# Side-chain preferences at a minibinder interface with a NifU C-terminal domain

A tyrosine stands out from one helix of the binding site, with acidic residues on one side and a hydrophobic patch on the other. It belongs to the target, a bacterial NIF system FeS cluster assembly protein containing a NifU C-terminal domain.

Target sequence: MQSLENRVIELMQTLRPYLQEDEGDIEFVRFEDETSVLEVRFLGNCKTCPLSAMTLRAGIERYLLARIPEIRRVESVP

Starting binder sequence: PRFLVRALRDFVRDTKELVDNYHPSKAIKRLFLKIYETLLKDIQKAIEENEGDEDAVRYMKRLKKDMIAMYNKILRLIQ

The two are predicted to dock like this:
């Protein structure tokens, strides 16, 4: 049976090439069982960073929440 | 399915705001197209799974239509 971590990483692989086109990326950090918060880390350069980075996180967040209902929220960490 | 519907409704609104007000890069537009392709399959599955609930199906079909319209708008903007 596939773990939640592996399910998240698999879904993120589909999205990573698009982020890498803008010289960015995303990686899994951890899933906090107590809060159901998924922690990810954005990597690299973001050419439209302030508002686009927030909108991109929200888009990616909605994609993940829609497919993995165990996740309540996604947060980025340094 | 209730969580999915709320998430997709919010996603369509956020996408419209992004496209109209923030002028995303071509790569980000393509990212959103890929996300839409996946989520359109999800809303279609939800419609099929809830066939007995006429009001829910009507709402989900309207949402699917809005998602398709946004997908096509993004596709046009890439060109």
């Amino acid at each position: 049976m596939q773990s939640l971590e592996n399910r998240v990483i698999e879904l993120m692989q589909t999205l990573r090439p698009y982020l890498q086109e803008d010289e960015g990326d995303i990686e899994f950090v951890r899933f906090e069982d107590e809060t159901s918060v998924l922690e990810v880390r954005f990597l690299g350069n973001c050419k439209t960073c302030p508002l686009s980075a927030m909108t991109l996180r929200a888009g990616i967040e909605r994609y993940l929440l829609a497919r993995i209902p165990e996740i309540r929220r996604v947060e980025s960490v340094p | 399915p209730r969580f999915l519907v709320r998430a997709l409704r919010d996603f369509v609104r956020d996408t419209k705001e992004l496209v109209d007000n923030y002028h995303p890069s071509k790569a980000i537009k393509r990212l959103f197209l890929k996300i839409y392709e996946t989520l359109l399959k999800d809303i279609q599955k939800a419609i099929e799974e809830n066939e007995g609930d006429e009001d829910a199906v009507r709402y989900m079909k309207r949402l699917k239509k809005d998602m398709i319209a946004m997908y096509n708008k993004i596709l046009r903007l890439i060109q």

The 79-residue minibinder meets the target through its first two helices, with helix 2 lying across that tyrosine, Tyr18. Each design below adds mutations to the running best and is compared with it. Because all structures are modeled, every contact and effect on binding is a prediction rather than a measurement.

## 1. Positions 11, 18 and 28

Phe11→His + Leu18→Ile + Ile28→Trp is predicted to weaken binding. On helix 1, His11 hydrogen-bonds to the backbone of target Ala58, and Ile18 meets target Leu51 and Met54. Trp28, on helix 2, also reaches Leu51. However, binder Asp14 loses its salt bridge to target Arg62, which may outweigh these additions. The starting design remains the running best.

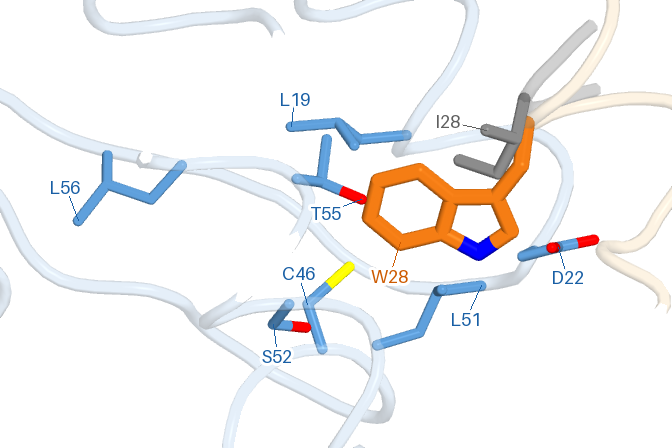
Ile28→Trp near target Asp22, Leu51 and Thr55, with the old side chain gray, the new one orange and target residues blue. Dashes in these pictures mark polar contacts in a single prediction; the text follows the consensus of the predictions, so the two can differ.

## 2. Position 27

Ala27→Ile gives a large predicted loss. The alanine, on helix 2, rests against target Glu21, whereas the isoleucine variant cannot be placed reliably. A bulky, branched side chain may not fit here, but there are no dependable contacts to confirm this.

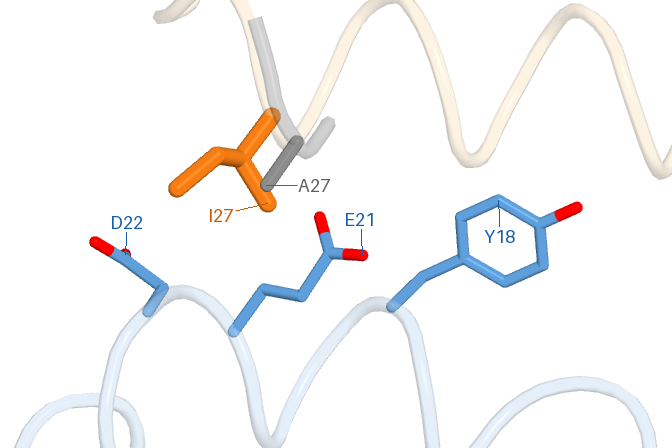
Ala27→Ile beside target Tyr18, Glu21 and Asp22.

## 3. Position 34

With Lys34→His, predicted affinity is much higher. The lysine on helix 2 lies along target Thr14 and Tyr18. Histidine instead contacts both Tyr18 and Tyr63 of the target and hydrogen-bonds to the latter. A compact ring probably suits these aromatic neighbors better than a flexible, charged chain does. His34 enters the running best.

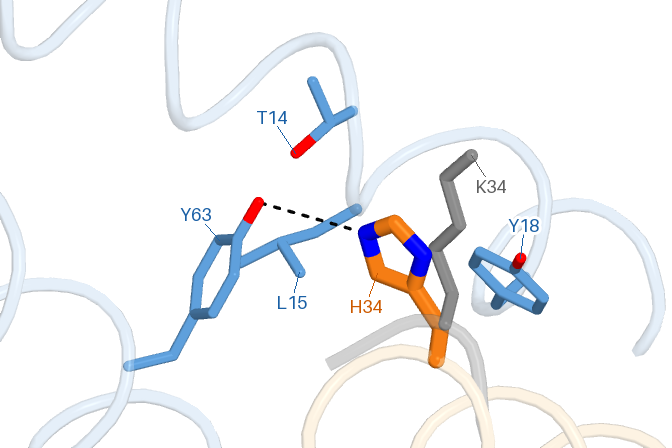
Lys34→His among target Thr14, Leu15, Tyr18 and Tyr63.

## 4. Positions 22, 30 and 65

Tyr22→His + Arg30→Lys + Lys65→Asp leaves predicted affinity about the same. His22, on helix 1, retains target Leu51 and Met54 but loses Pro50. Lys30, on helix 2, reproduces arginine's contact with target Tyr18 and its salt bridge to Glu21. Binder position 65, on helix 3, makes no lasting target contact in either form. None of these is kept.

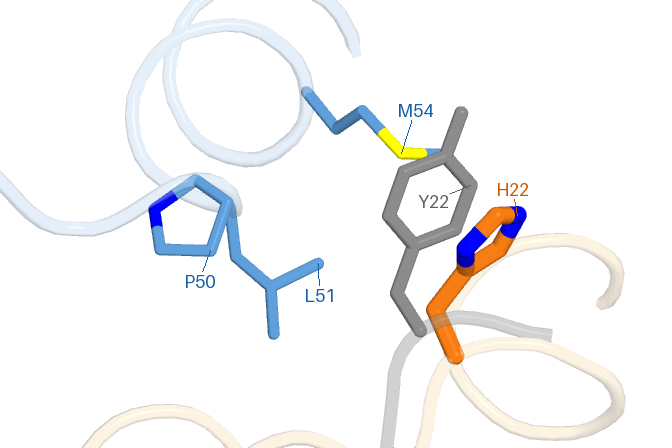
Tyr22→His near target Pro50, Leu51 and Met54.

## 5. Position 31

Leu31→Met makes little difference to predicted binding and is set aside. On helix 2, methionine keeps leucine's hydrophobic contacts with target Leu15 and Tyr18 and extends to Leu19. Binder His34 meanwhile loses its hydrogen bond to target Tyr63, so small changes may cancel.

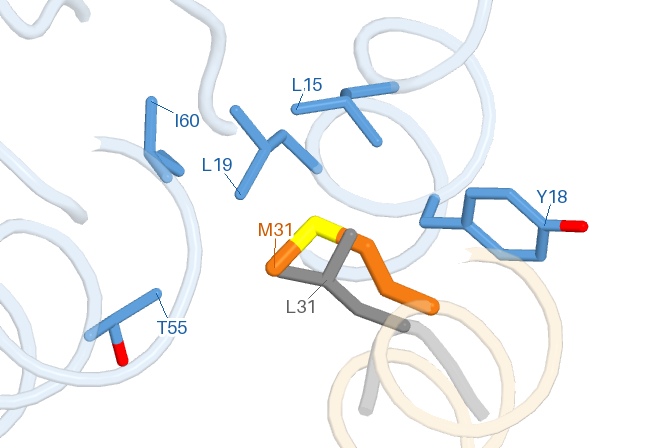
Leu31→Met with target Leu15, Tyr18 and Leu19.

## 6. Positions 18, 27 and 31

The design carrying Leu18→Met + Ala27→Gly + Leu31→Ala is predicted to bind much more weakly. Met18 exchanges target Leu51 and Met54 for Thr55, and Gly27 trades contact with target Glu21 for a backbone hydrogen bond to Asp22. Ala31 only grazes the patch that leucine covered. Lost hydrophobic burial is a plausible cause, although glycine may also destabilize helix 2.

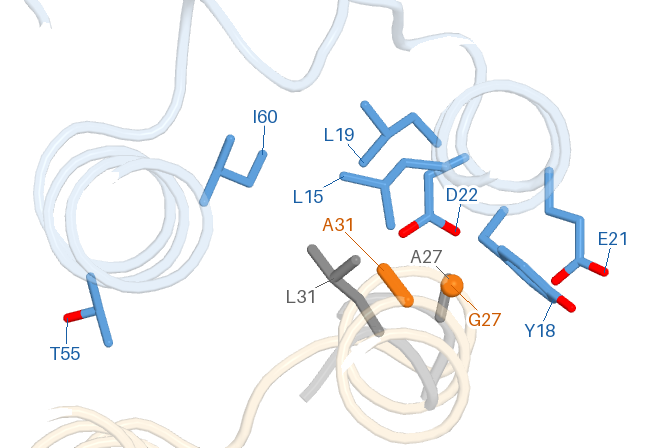
Leu31→Ala + Ala27→Gly near target Leu15, Tyr18, Glu21 and Asp22.

## 7. Position 32

A large predicted loss follows from Phe32→Tyr alone. Either ring on helix 2 sits against target Thr55, Ala58 and Gly59, so the local contacts do not explain it. The added hydroxyl may be buried without a partner, paying for the water it sheds with nothing in return.

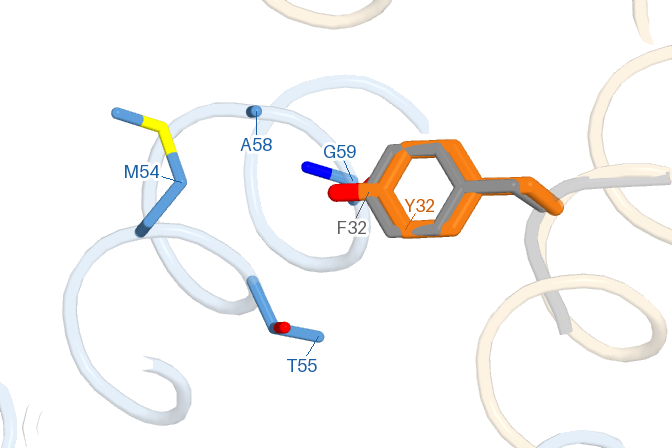
Phe32→Tyr beside target Thr55, Ala58 and Gly59.

## 8. Positions 3, 7 and 31

Phe3→Arg + Ala7→Ile + Leu31→Met produces a large predicted gain. Phe3 has no stable contact in the running best, whereas Arg3 hydrogen-bonds to the target backbone at Leu65 and Ile71 and leans on Pro69. Ala7 scarcely reaches target Arg62, but Ile7 fits against Arg62, Leu65 and Ala66. Met31 adds target Leu19 and Ile60.

Since Met31 alone is neutral in design 5, the two helix 1 mutations probably supply much of the gain, though their shares cannot be separated. All three are carried forward.

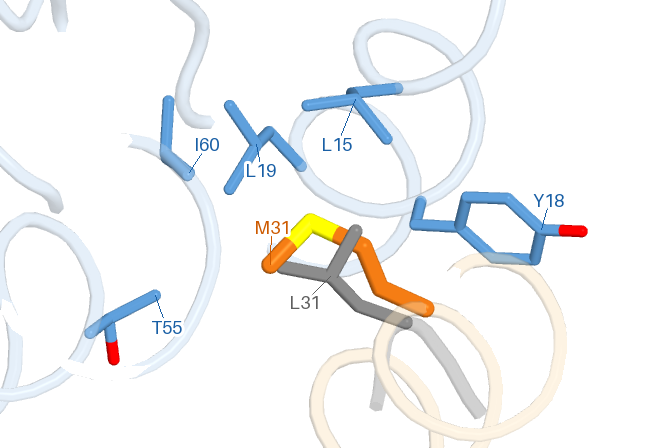
Leu31→Met among target Leu15, Tyr18, Leu19 and Ile60.

## 9. Positions 14, 17 and 22

Predicted affinity holds roughly steady with Asp14→Glu + Glu17→Met + Tyr22→Phe, all on helix 1. Glu14 preserves the salt bridge to target Arg62, and Phe22 still covers target Leu51 and Met54. Met17 gives up glutamate's contact with Met54, suggesting that this contact matters little. The running best is unchanged.

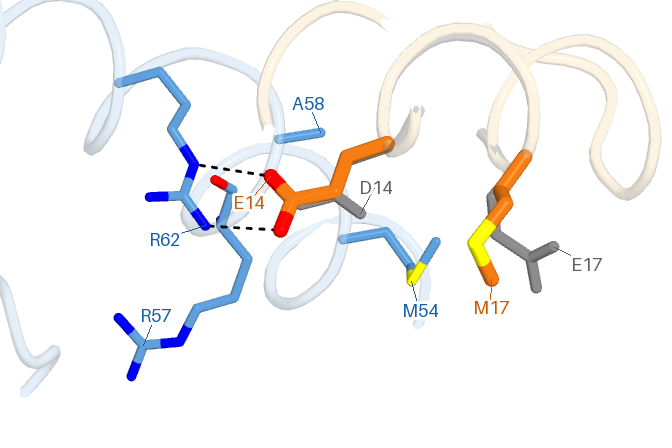
Asp14→Glu + Glu17→Met near target Met54, Ala58 and Arg62.

## 10. Positions 11, 31 and 35

Phe11→Gln + Met31→Trp + Ile35→Trp is predicted to weaken binding greatly. Gln11 hydrogen-bonds to the backbone of target Ala58. Trp31 spreads toward target Thr14, Gly59 and Tyr63 but leaves Leu19 and Ile60, while Trp35 loses target Leu15 and Gly59. Binder His34 also parts from target Tyr18, which suggests that two large rings crowd this face of helix 2.

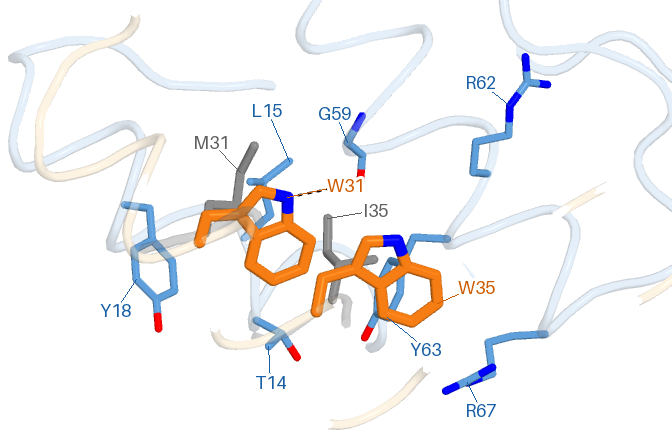
Met31→Trp + Ile35→Trp with target Leu15, Tyr18, Gly59 and Tyr63.

## 11. Positions 7, 28 and 32

For Ile7→Phe + Ile28→Leu + Phe32→Tyr, predicted affinity is much lower. Phe7 keeps target Leu65 but loses Arg62 and Ala66, Leu28 shifts from target Thr55 to Leu51, and Tyr32 loses target Ala58. Tyr32 is costly by itself in design 7, so the other two mutations cannot be judged from this result.

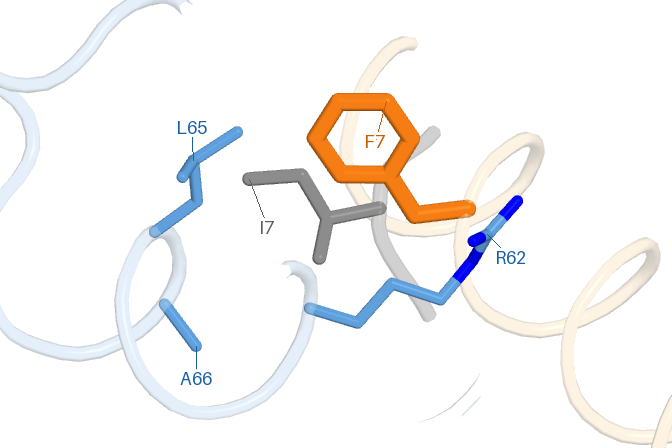
Ile7→Phe beside target Arg62, Leu65 and Ala66.

## 12. Positions 18, 30 and 34

Leu18→Phe + Arg30→Lys + His34→Phe is predicted to strengthen binding. Where Leu18 touches only target Met54, Phe18 also spans Leu51 and Thr55. Lys30 maintains the salt bridge to target Glu21. Phe34 gives up a hydrogen bond to target Thr14 but nestles among Thr14, Leu15, Tyr18 and Tyr63. Broader nonpolar contact may explain the gain, although no mutation is isolated. This design becomes the running best.

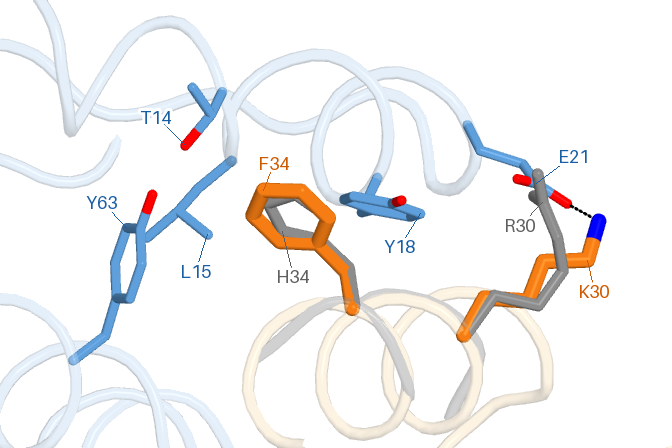
His34→Phe + Arg30→Lys near target Thr14, Tyr18, Glu21 and Tyr63.

## 13. Positions 11, 30 and 34

Phe11→Leu + Lys30→Arg + Phe34→His is predicted to bind about as tightly as the running best, which stays in place. Leu11 still meets target Arg62, and Arg30 pairs with target Glu21. His34 trades some nonpolar contact for hydrogen bonds to target Thr14 and Tyr63. Reverting positions 30 and 34 without evident cost hints that Phe18 matters in design 12, though Leu11 complicates the comparison.

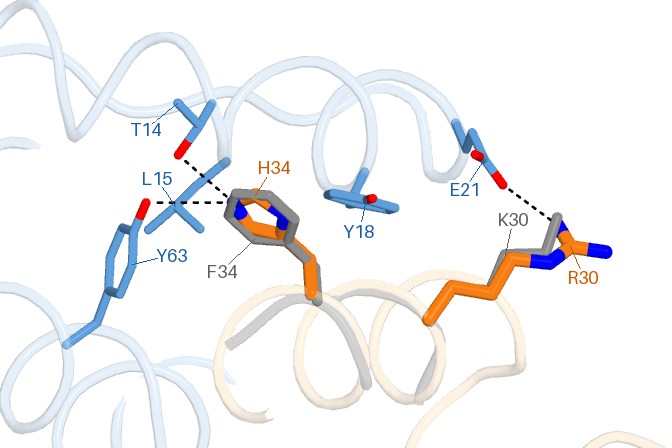
Phe34→His + Lys30→Arg with target Thr14, Tyr18, Glu21 and Tyr63.

## 14. Positions 3, 18 and 30

Arg3→Val + Phe18→Arg + Lys30→Gln brings a predicted loss. Val3 cannot replace arginine's hydrogen bonds to the target backbone. Arg18 retains target Met54 but not Leu51 or Thr55, and neutral Gln30 stays on target Tyr18 without the salt bridge to Glu21. Each mutation removes an interaction, so any could contribute.

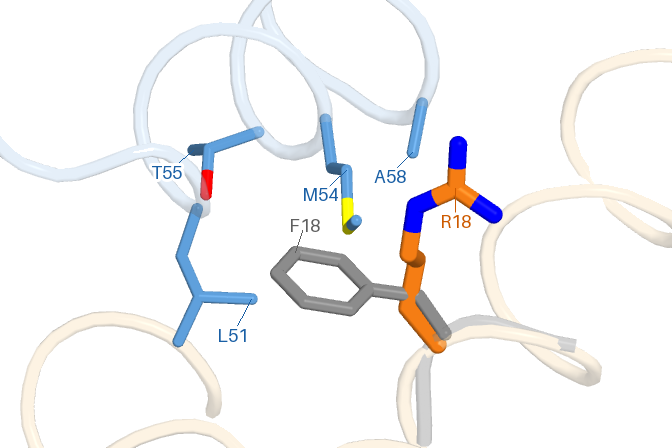
Phe18→Arg near target Leu51, Met54 and Thr55.

## 15. Positions 11, 18 and 30

No appreciable change in binding is predicted for Phe11→Leu + Phe18→Tyr + Lys30→Arg. The binder's new Tyr18 covers the same patch as phenylalanine and hydrogen-bonds to target Thr55. Unlike the hydroxyl at position 32, this one finds a partner, which may be why it is tolerated. Leu11 and Arg30 preserve their predecessors' contacts. The design is not adopted.

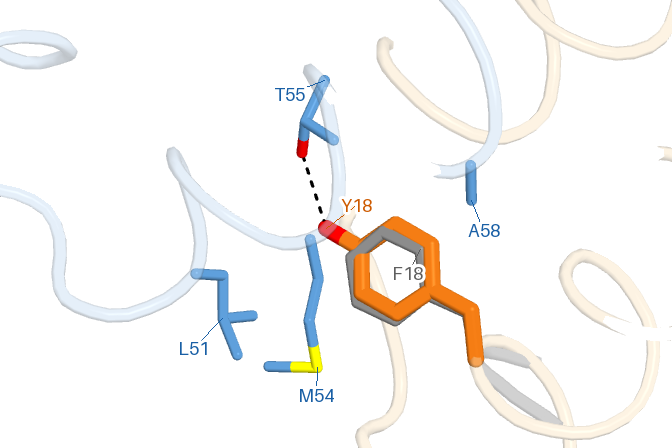
Phe18→Tyr beside target Leu51, Met54 and Thr55.

## 16. Positions 7, 15 and 30

With Ile7→Arg + Thr15→Arg + Lys30→Glu, the binder is predicted to bind far more weakly. Arg7 hydrogen-bonds to the target backbone at Leu65, Ile68, Pro69 and Ile71, but binder Arg3 loses its bonds to Leu65 and Ile71, as though the arginines compete. Arg15, on helix 1, leaves target Ala58 for the backbone of Thr55. Glu30 forfeits the salt bridge to target Glu21 and may repel it.

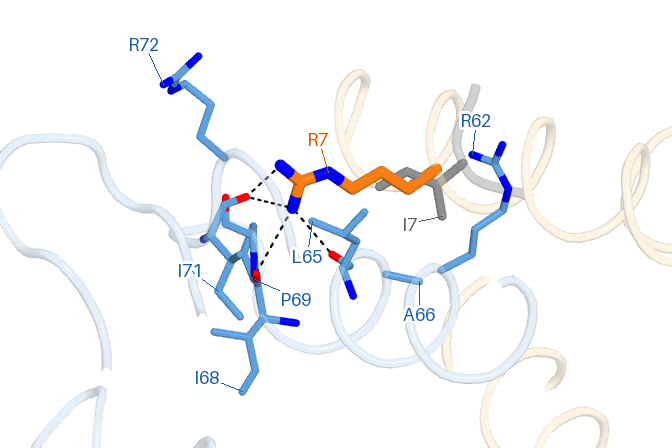
Ile7→Arg with target Leu65, Ala66, Ile68, Pro69 and Ile71.

## 17. Positions 7, 11 and 31

Ile7→Asp + Phe11→Tyr + Met31→Glu lowers predicted affinity sharply. Asp7 replaces isoleucine's nonpolar contacts with a backbone hydrogen bond to target Arg62, and binder Arg3 loses much of its hold. Glu31 keeps target Tyr18 but loses Leu15 and Ile60. Although Tyr11 adds target Ala58 and Gly59, the cost of placing carboxylates against hydrophobic surface probably dominates.

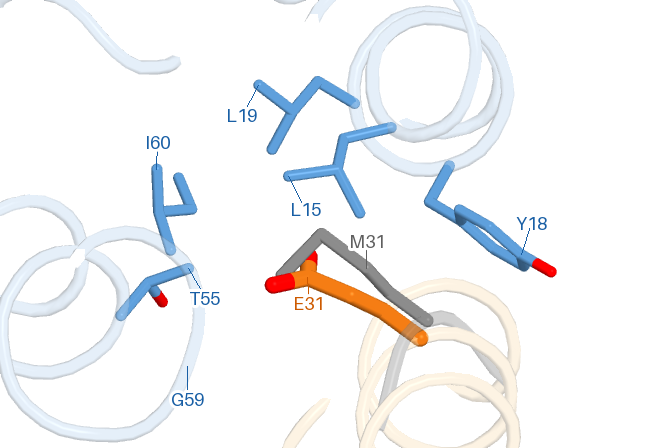
Met31→Glu among target Leu15, Tyr18, Leu19 and Ile60.

## What the predictions favor

Design 12 is the best overall, with a confidently modeled interface and much higher predicted affinity than the start. It carries Phe3→Arg + Ala7→Ile + Leu18→Phe + Arg30→Lys + Leu31→Met + Lys34→Phe.

Final binder sequence: PRRLVRILRDFVRDTKEFVDNYHPSKAIKKMFLFIYETLLKDIQKAIEENEGDEDAVRYMKRLKKDMIAMYNKILRLIQ

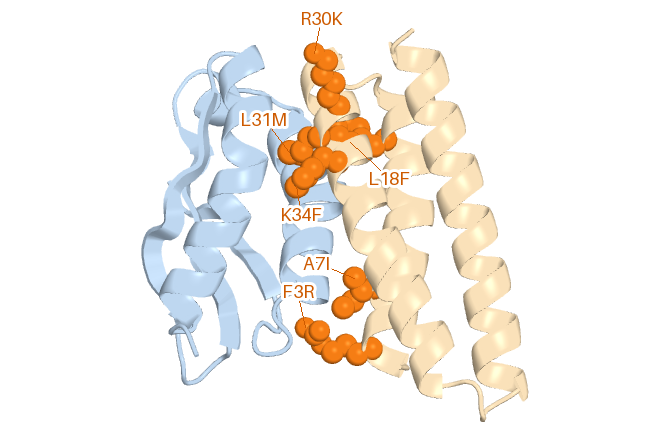
The final complex, with the target pale blue, the binder pale orange and side chains that differ from the start as orange spheres.

On binder helix 2, the predictions favor a ring at position 34, either histidine or phenylalanine, beside target Tyr18 and Tyr63. They also favor leucine or methionine at 31 against target Leu15, phenylalanine at 32 over target Gly59, and a small alanine at 27. Lysine and arginine at 30 both pair with target Glu21. Binder Ile35 extends the hydrophobic face, and Asp42, never varied, forms a salt bridge to target Arg67.

On helix 1, the evidence comes from combined mutations. The favored arrangement has arginine at 3 bonding to the target backbone around Pro69, isoleucine at 7 against target Leu65 and Ala66, and an acid at 14 paired with target Arg62. Phenylalanine or tyrosine at 18 covers target Leu51, Met54 and Thr55. Position 11 accepts phenylalanine or leucine, and 22 tolerates several kinds of ring.

The clearest things to avoid are isoleucine at 27 and tyrosine at 32, each a large predicted loss alone. With less certainty, the predictions also disfavor charge at 7, 18 or 31, alanine at 31, paired tryptophans at 31 and 35, and removal of the positive charge at 30. Overall, they favor closely fitted nonpolar side chains in the middle of the interface, with charged residues around it where each has its own partner.